The target was a beta-hexosaminidase bacterial type N-terminal domain-containing protein from Cytophagia.

Target sequence: MPLHFLLYTFYFFQSAQPFVLPQKPLIAVAGTNPELRQMAEQFAKQLGSATGRNTRVFAGNFRVKNGINLVVSKDPKLGKEGYFLEVTTQQITITAEQTAGFRNGLNALLKRMPVEIANATKTENVKWEVACCYVQSTD

Starting minibinder: QVVIDFEGEYYDDLGTLIKLLRRLKKKLKGSKDPESPKKRRERFEAFEDLEENLEEQVEDAQQ

Here is the predicted structure of the unmutated complex.
Amino acid sequence: MPLHFLLYTFYFFQSAQPFVLPQKPLIAVAGTNPELRQMAEQFAKQLGSATGRNTRVFAGNFRVKNGINLVVSKDPKLGKEGYFLEVTTQQITITAEQTAGFRNGLNALLKRMPVEIANATKTENVKWEVACCYVQSTD
Amino acid sequence: QVVIDFEGEYYDDLGTLIKLLRRLKKKLKGSKDPESPKKRRERFEAFEDLEENLEEQVEDAQQ
């Protein structure tokens, strides 16, 4: 009789997979900017403290698979404080032109992480996952 | 929480970067005036983790 909502709910049963934080999280920082490097180190310290996972930062003109990549771009949409945040099942990428944009992008990522990311010490039984998304915050 | 900086070098060839990492690991293992054993181990493991990651990227690109 009525086309039942059962057909509509099967899509939710096939929910998109998240990015799963590895047991040894890797962060790659592009470019030679010392402020960005320090920002990434502080983020890595926070992530490591909350997760109890040994988090490593690499600076160079490469990216890491299954990790977090901070990528410098001169896309005019970005400006001084803009960023792109992309989360896929295979990686997290924050793209910005300047340090303020990276700060904003990292803050956006932190808000999308489990609330336990704010803890100073490891919290047990947390699913360290981030739902896939694409966010543009432009100037 | 170990930071490794490859600043100043442009590596548009993952194979070259992988070879560099292998040489750095060998040099670190053979050092006669090493830093503390813990610090050496942490740096060695960081190079291994990055090398494995890059090797997977090369393998994926060949598929």

Binding was never measured; every structure and outcome here came from a computational prediction.

## Positions 2 and 53

The predicted effect of changing the binder's valine 2 to tryptophan and asparagine 53 to glutamine was much weaker binding. Val2, in a loop, had paired its backbone with target Val57. Asn53, in helix 2, had nestled among target Leu26, Val64 and Lys65, hydrogen-bonding to the Lys65 backbone. The variant could not be placed reliably, and either substitution could have been responsible. The starting design remained the incumbent, the best so far.

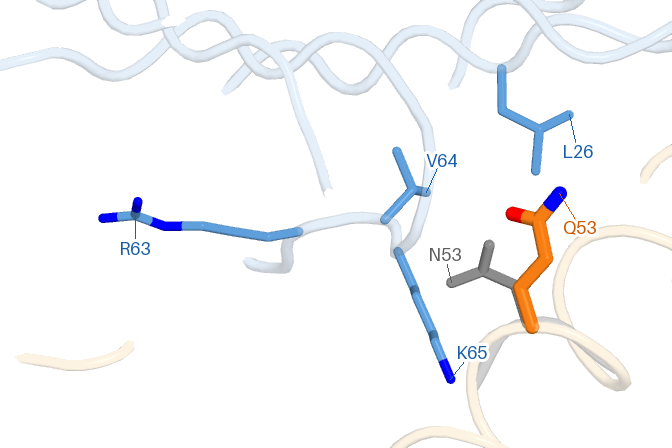
Asparagine 53 to glutamine, overlaid on the earlier pose near target Leu26, Arg63, Val64 and Lys65, with the old side chain gray, the new one orange and target residues blue. Only one of the repeated predictions is pictured each time, with dashes for its possible hydrogen bonds; the text follows the consensus of the predictions, so the two can differ.

## Position 4

Isoleucine 4 to tyrosine was predicted to be highly beneficial for binding relative to the incumbent. In the binder's first strand, Ile4 had touched target Phe58 and paired its backbone with Val57 and Ala59. Tyr4 instead lay against target Asn61, whose backbone gained a hydrogen bond from binder Tyr11. Binder Val2, Asp5 and Tyr10 lost contacts with target Val57, Arg37 and Asn61, respectively. The broad ring may have suited this loop enough to outweigh the lost strand pairing. This variant became the incumbent.

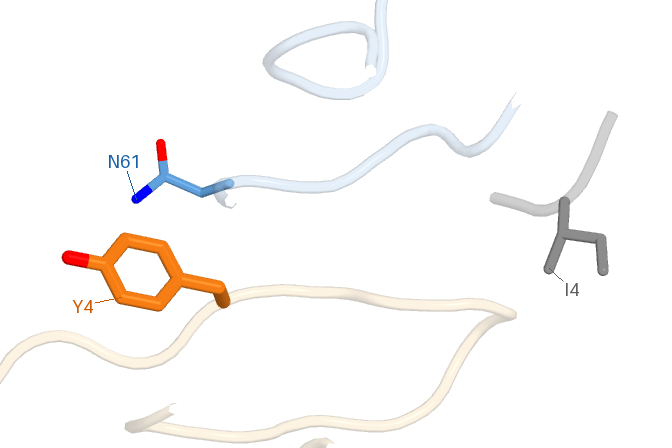
Isoleucine 4 to tyrosine beside target Asn61, with the old binder overlaid on the new pose.

## Positions 6 and 50

With phenylalanine 6 to isoleucine and leucine 50 to tyrosine, the binder was a far weaker predicted hit than the incumbent. From strand 1 and helix 2, both original residues had pressed against target Phe58 and Phe62. No dependable pose emerged. Removing one ring and adding another plausibly spoiled that hydrophobic fit, and the pair was dropped.

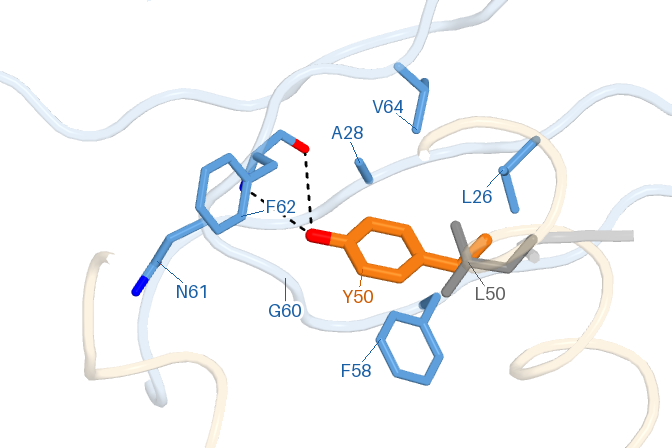
Leucine 50 to tyrosine among target residues including Phe58, Phe62 and Val64.

## Positions 6 and 45

Swapping phenylalanine 6 to glutamine and glutamate 45 to aspartate was predicted to leave a weaker binder. Polar Gln6 had no lasting contact with the target's phenylalanines, and the shorter Asp45, in helix 2, only grazed target Arg56, formerly its salt-bridge partner. The pose shifted: binder Asp49 leaned on Arg56, and Tyr11 lost its hydrogen bond. Either substitution could have mattered, and neither was kept.

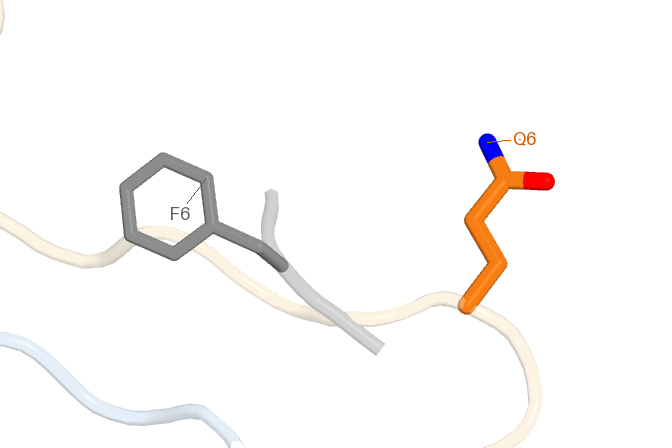
Phenylalanine 6 to glutamine, with the old binder overlaid on the new pose and no target residue near enough to draw.

## Position 46

Alanine 46 to glutamate seemed to hurt predicted binding badly. The small helix 2 alanine had fitted against target Arg56 and Phe58. Glutamate gained a salt bridge with Arg56 and a hydrogen bond to target Asn54, but gave up that close fit, while binder Gln57 stopped resting on target Lys65. The new polar bonds apparently could not replace a snug methyl group, so alanine stayed.

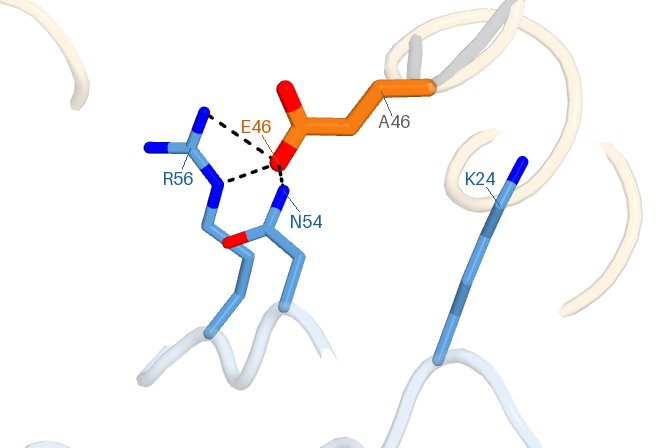
Alanine 46 to glutamate near target Lys24, Asn54 and Arg56, with the old binder overlaid on the new pose.

## Positions 45 and 54

Given glutamate 45 to glutamine and leucine 54 to tyrosine, the variant was expected to fall far short of the incumbent. The first substitution removed the charge that had paired with target Arg56; the second enlarged a helix 2 residue that had only brushed target Phe62 and Arg63. The resulting pose was too uncertain to separate lost charge from added bulk, and both were discarded.

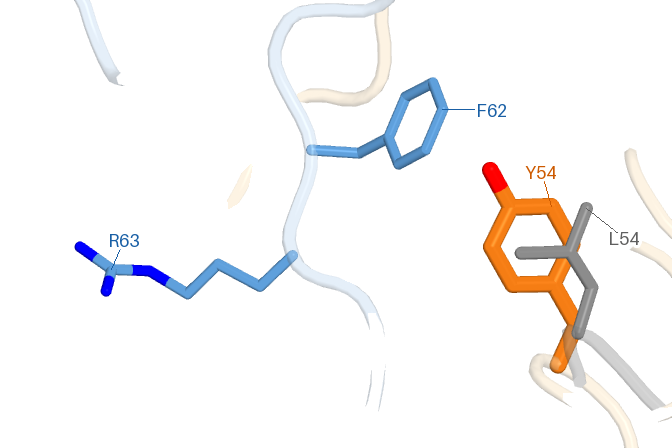
Leucine 54 to tyrosine beside target Phe62 and Arg63.

## Positions 42 and 57

The computed effect of glutamate 42 to tyrosine with glutamine 57 to histidine was a steep drop in binding. Both helix 2 positions kept their hydrogen bonds, to target Arg56 and the Arg63 backbone respectively, and the rings added contact with Arg56 and Val64. The binder's first strand also gained contacts with target Asn61 and Phe62. However, binder Tyr11 lost its hydrogen bond and Glu56 its salt bridge to target Lys65. Those losses may have outweighed the gains, and the incumbent stood.

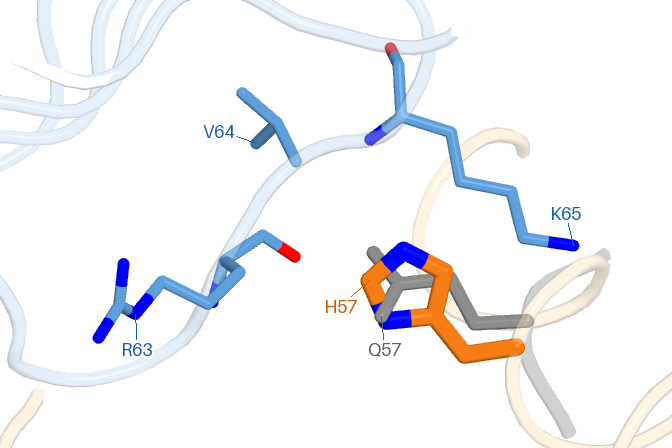
Glutamine 57 to histidine beside target Arg63, Val64 and Lys65.

## Position 53

Asparagine 53 to tyrosine was expected to be very detrimental to binding relative to the incumbent. The prediction found no convincing placement. A large ring may not have fitted where the compact amide had reached the backbone of target Lys65, so asparagine was retained.

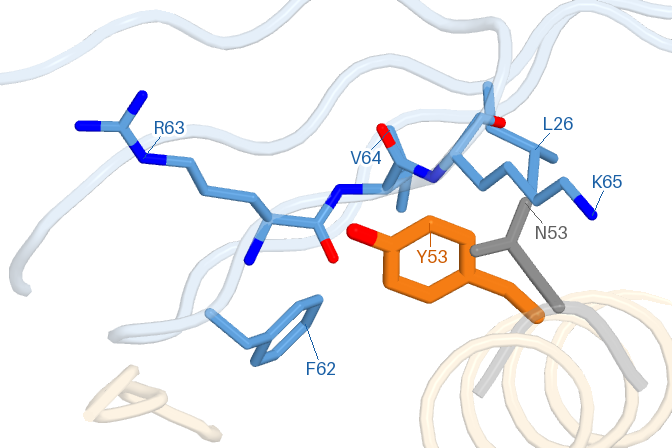
Asparagine 53 to tyrosine, overlaid on the earlier pose near target Leu26, Phe62, Arg63, Val64 and Lys65.

## Position 53 again

The binder with asparagine 53 to isoleucine was a much weaker predicted hit, again without a trustworthy pose, and was set aside. Isoleucine might have seemed a match for target Leu26 and Val64, but its side chain could not hydrogen-bond to the Lys65 backbone. Hydrophobicity alone apparently did not suffice.

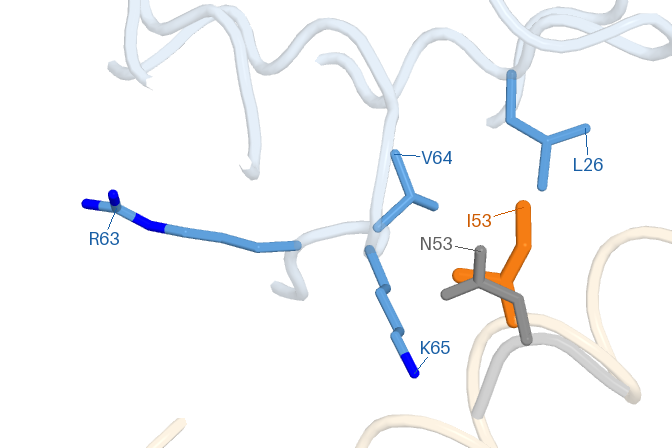
Asparagine 53 to isoleucine, overlaid on the earlier pose near target Leu26, Arg63, Val64 and Lys65.

## Position 42

Swapping glutamate 42 to leucine was predicted to leave a weaker binder. Glu42 had hydrogen-bonded to target Arg56 through its own backbone, whereas Leu42 hardly reached that residue. Binder Glu56 also lost its salt bridge to target Lys65. Removing an acid near this basic surface may have contributed, and leucine was not adopted.

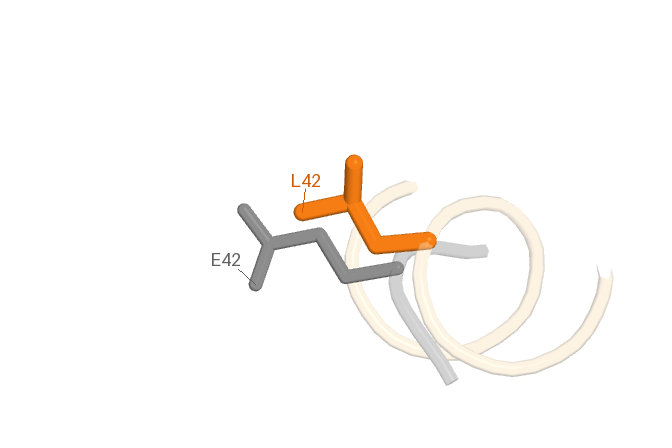
Glutamate 42 to leucine, with no target residue close enough to show.

## Positions 17 and 49

Leucine 17 to glutamate with aspartate 49 to methionine seemed to hurt modelled binding severely. Glu17, in helix 1, still met target Phe62, but set a charge against its nonpolar ring. Met49, in helix 2, exchanged salt bridges with target Lys24 and Arg56 for contact with Lys24 and Leu26. Binder Tyr10 reached target Asn61 and Leu54 reached Phe62, while Tyr11 lost its hydrogen bond. The cost could not be assigned to either substitution, and neither went forward.

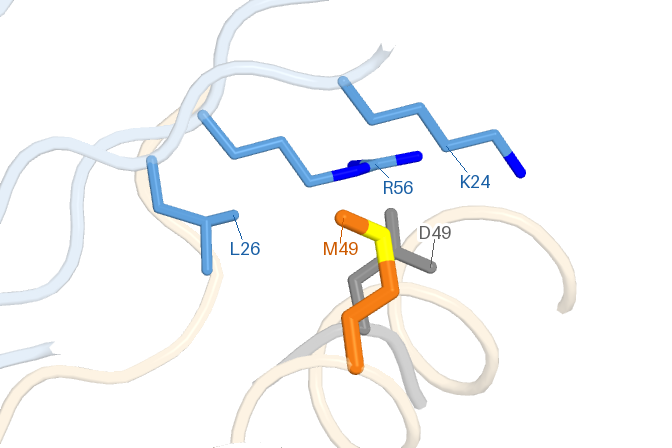
Aspartate 49 to methionine near target Lys24, Leu26 and Arg56.

## Positions 17 and 56

Given leucine 17 to isoleucine and glutamate 56 to arginine, the variant was expected to bind less well than the incumbent. Ile17 preserved contact with target Phe62, but binder Arg56, in helix 2, lost the salt bridge to target Lys65. New contacts from binder Gln1 to target Ala44, and Glu7 to Gly31 and Gly60, did not compensate. Charge reversal was a plausible cause, though not isolated, and the incumbent held.

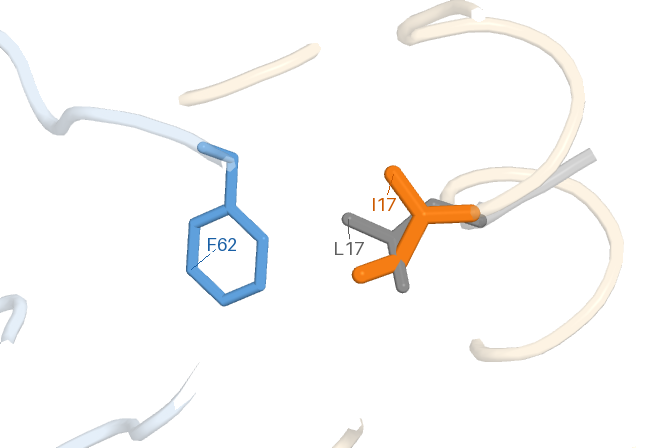
Leucine 17 to isoleucine beside target Phe62.

## Positions 4 and 57

The predicted effect of tyrosine 4 to phenylalanine with glutamine 57 to leucine was far weaker binding. The first removed a hydroxyl from the ring beside target Asn61; the second removed the amide that had bonded to the target's Arg63 backbone. With no reliable pose, either polar group might have been the important one. Both original residues stayed.

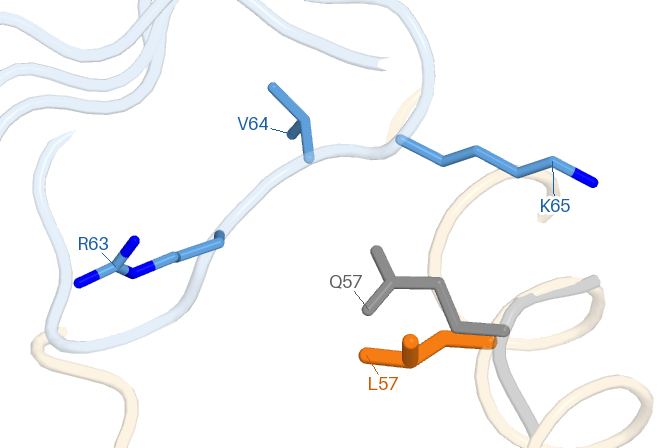
Glutamine 57 to leucine, overlaid on the earlier pose near target Arg63, Val64 and Lys65.

## Position 47

Phenylalanine 47 to methionine was predicted to be detrimental to binding relative to the incumbent, and was dropped. Neither residue at this helix 2 position touched the target consistently, so the contacts did not explain the result.

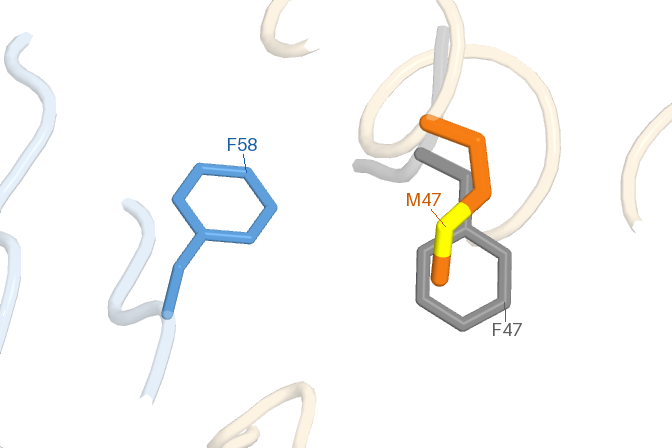
Phenylalanine 47 to methionine near target Phe58.

## Position 50

The binder with leucine 50 to lysine was a far weaker predicted hit than the incumbent and had no credible pose. Leucine had lain against target Phe58 and Phe62, where burying a charge would probably have been costly. Leucine was kept.

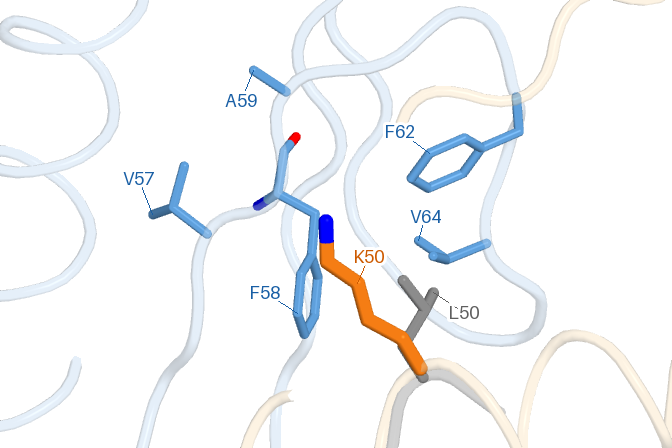
Leucine 50 to lysine, overlaid on the earlier pose near target Val57, Phe58, Ala59, Phe62 and Val64.

## Back to position 53

Swapping asparagine 53 to phenylalanine was predicted to leave a much weaker binder, whose placement was unresolved. Like the other replacements here, it may have lacked the combination of small size and polarity needed to reach the target's Lys65 backbone. The incumbent was unchanged.

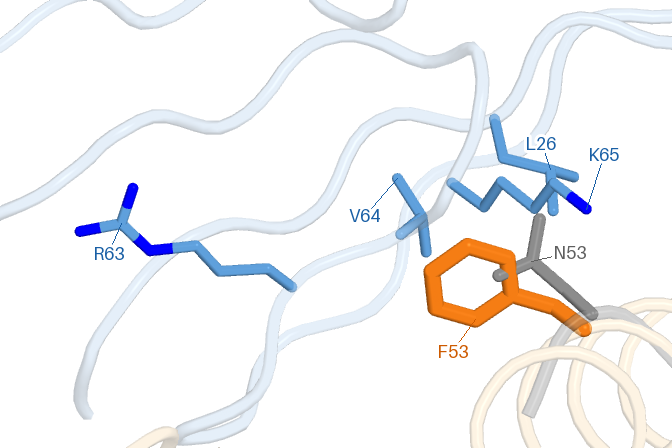
Asparagine 53 to phenylalanine, overlaid on the earlier pose near target Leu26, Arg63, Val64 and Lys65.

## Positions 42 and 49

Glutamate 42 to aspartate with aspartate 49 to leucine seemed to help predicted binding. Asp42 replaced the backbone hydrogen bond with a salt bridge to target Arg56 and a hydrogen bond to Asn54. Leu49 gave up its predecessor's salt bridges to lie against target Lys24 and Leu26, and binder Phe47 now met target Phe58. Plausibly, Asp42 took over the pairing with Arg56 while leucine covered nonpolar surface, although neither substitution was tried alone. Both entered the new incumbent.

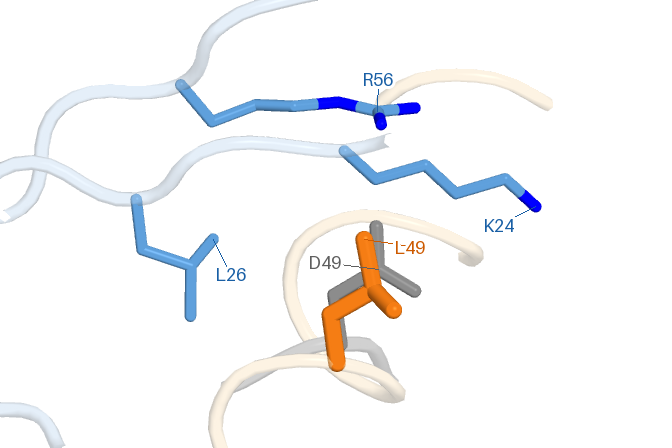
Aspartate 49 to leucine near target Lys24, Leu26 and Arg56.

## What the predictions favored

The best design overall carried isoleucine 4 to tyrosine, glutamate 42 to aspartate and aspartate 49 to leucine. Its interface was modelled confidently, and its predicted binding was far better than at the start.

Final sequence: QVVYDFEGEYYDDLGTLIKLLRRLKKKLKGSKDPESPKKRRDRFEAFELLEENLEEQVEDAQQ

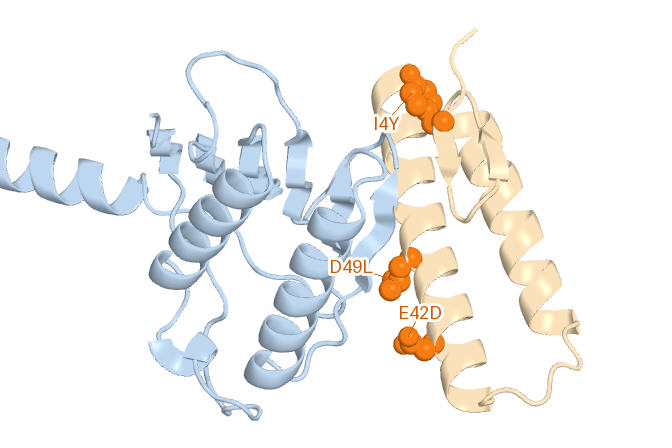
The whole final complex, with the target pale blue, the binder pale orange and the side chains that differ from the start as orange spheres.

The predictions favored a hydrophobic center over target Phe58 and Phe62, supplied by binder Phe6, Leu17, Phe47, Leu50 and the small Ala46. Beside it, they favored tyrosine at binder position 4 against target Asn61, supported by the hydrogen bond from Tyr11.

Around that center, the favored design placed acids opposite the target's bases: binder Asp42 and Glu45 at Arg56, Glu45 also at Lys24, and Glu56 and Asp60 at Lys65. Leucine at position 49, introduced together with Asp42, covered target Lys24 and Leu26. Binder amides Asn53 and Gln57 bonded to the backbone of the target's loop, and every variant that replaced Asn53 lost a dependable pose.

The predictions argued against glutamate at binder position 46, lysine at 50, and aromatic or hydrophobic residues at 53. Less directly, because the substitutions came in pairs, they discouraged losing the ring at 6, the amide at 57 or the acid at 56. Extra contacts alone were a poor guide; the favored design matched side-chain size and polarity to each patch of the target.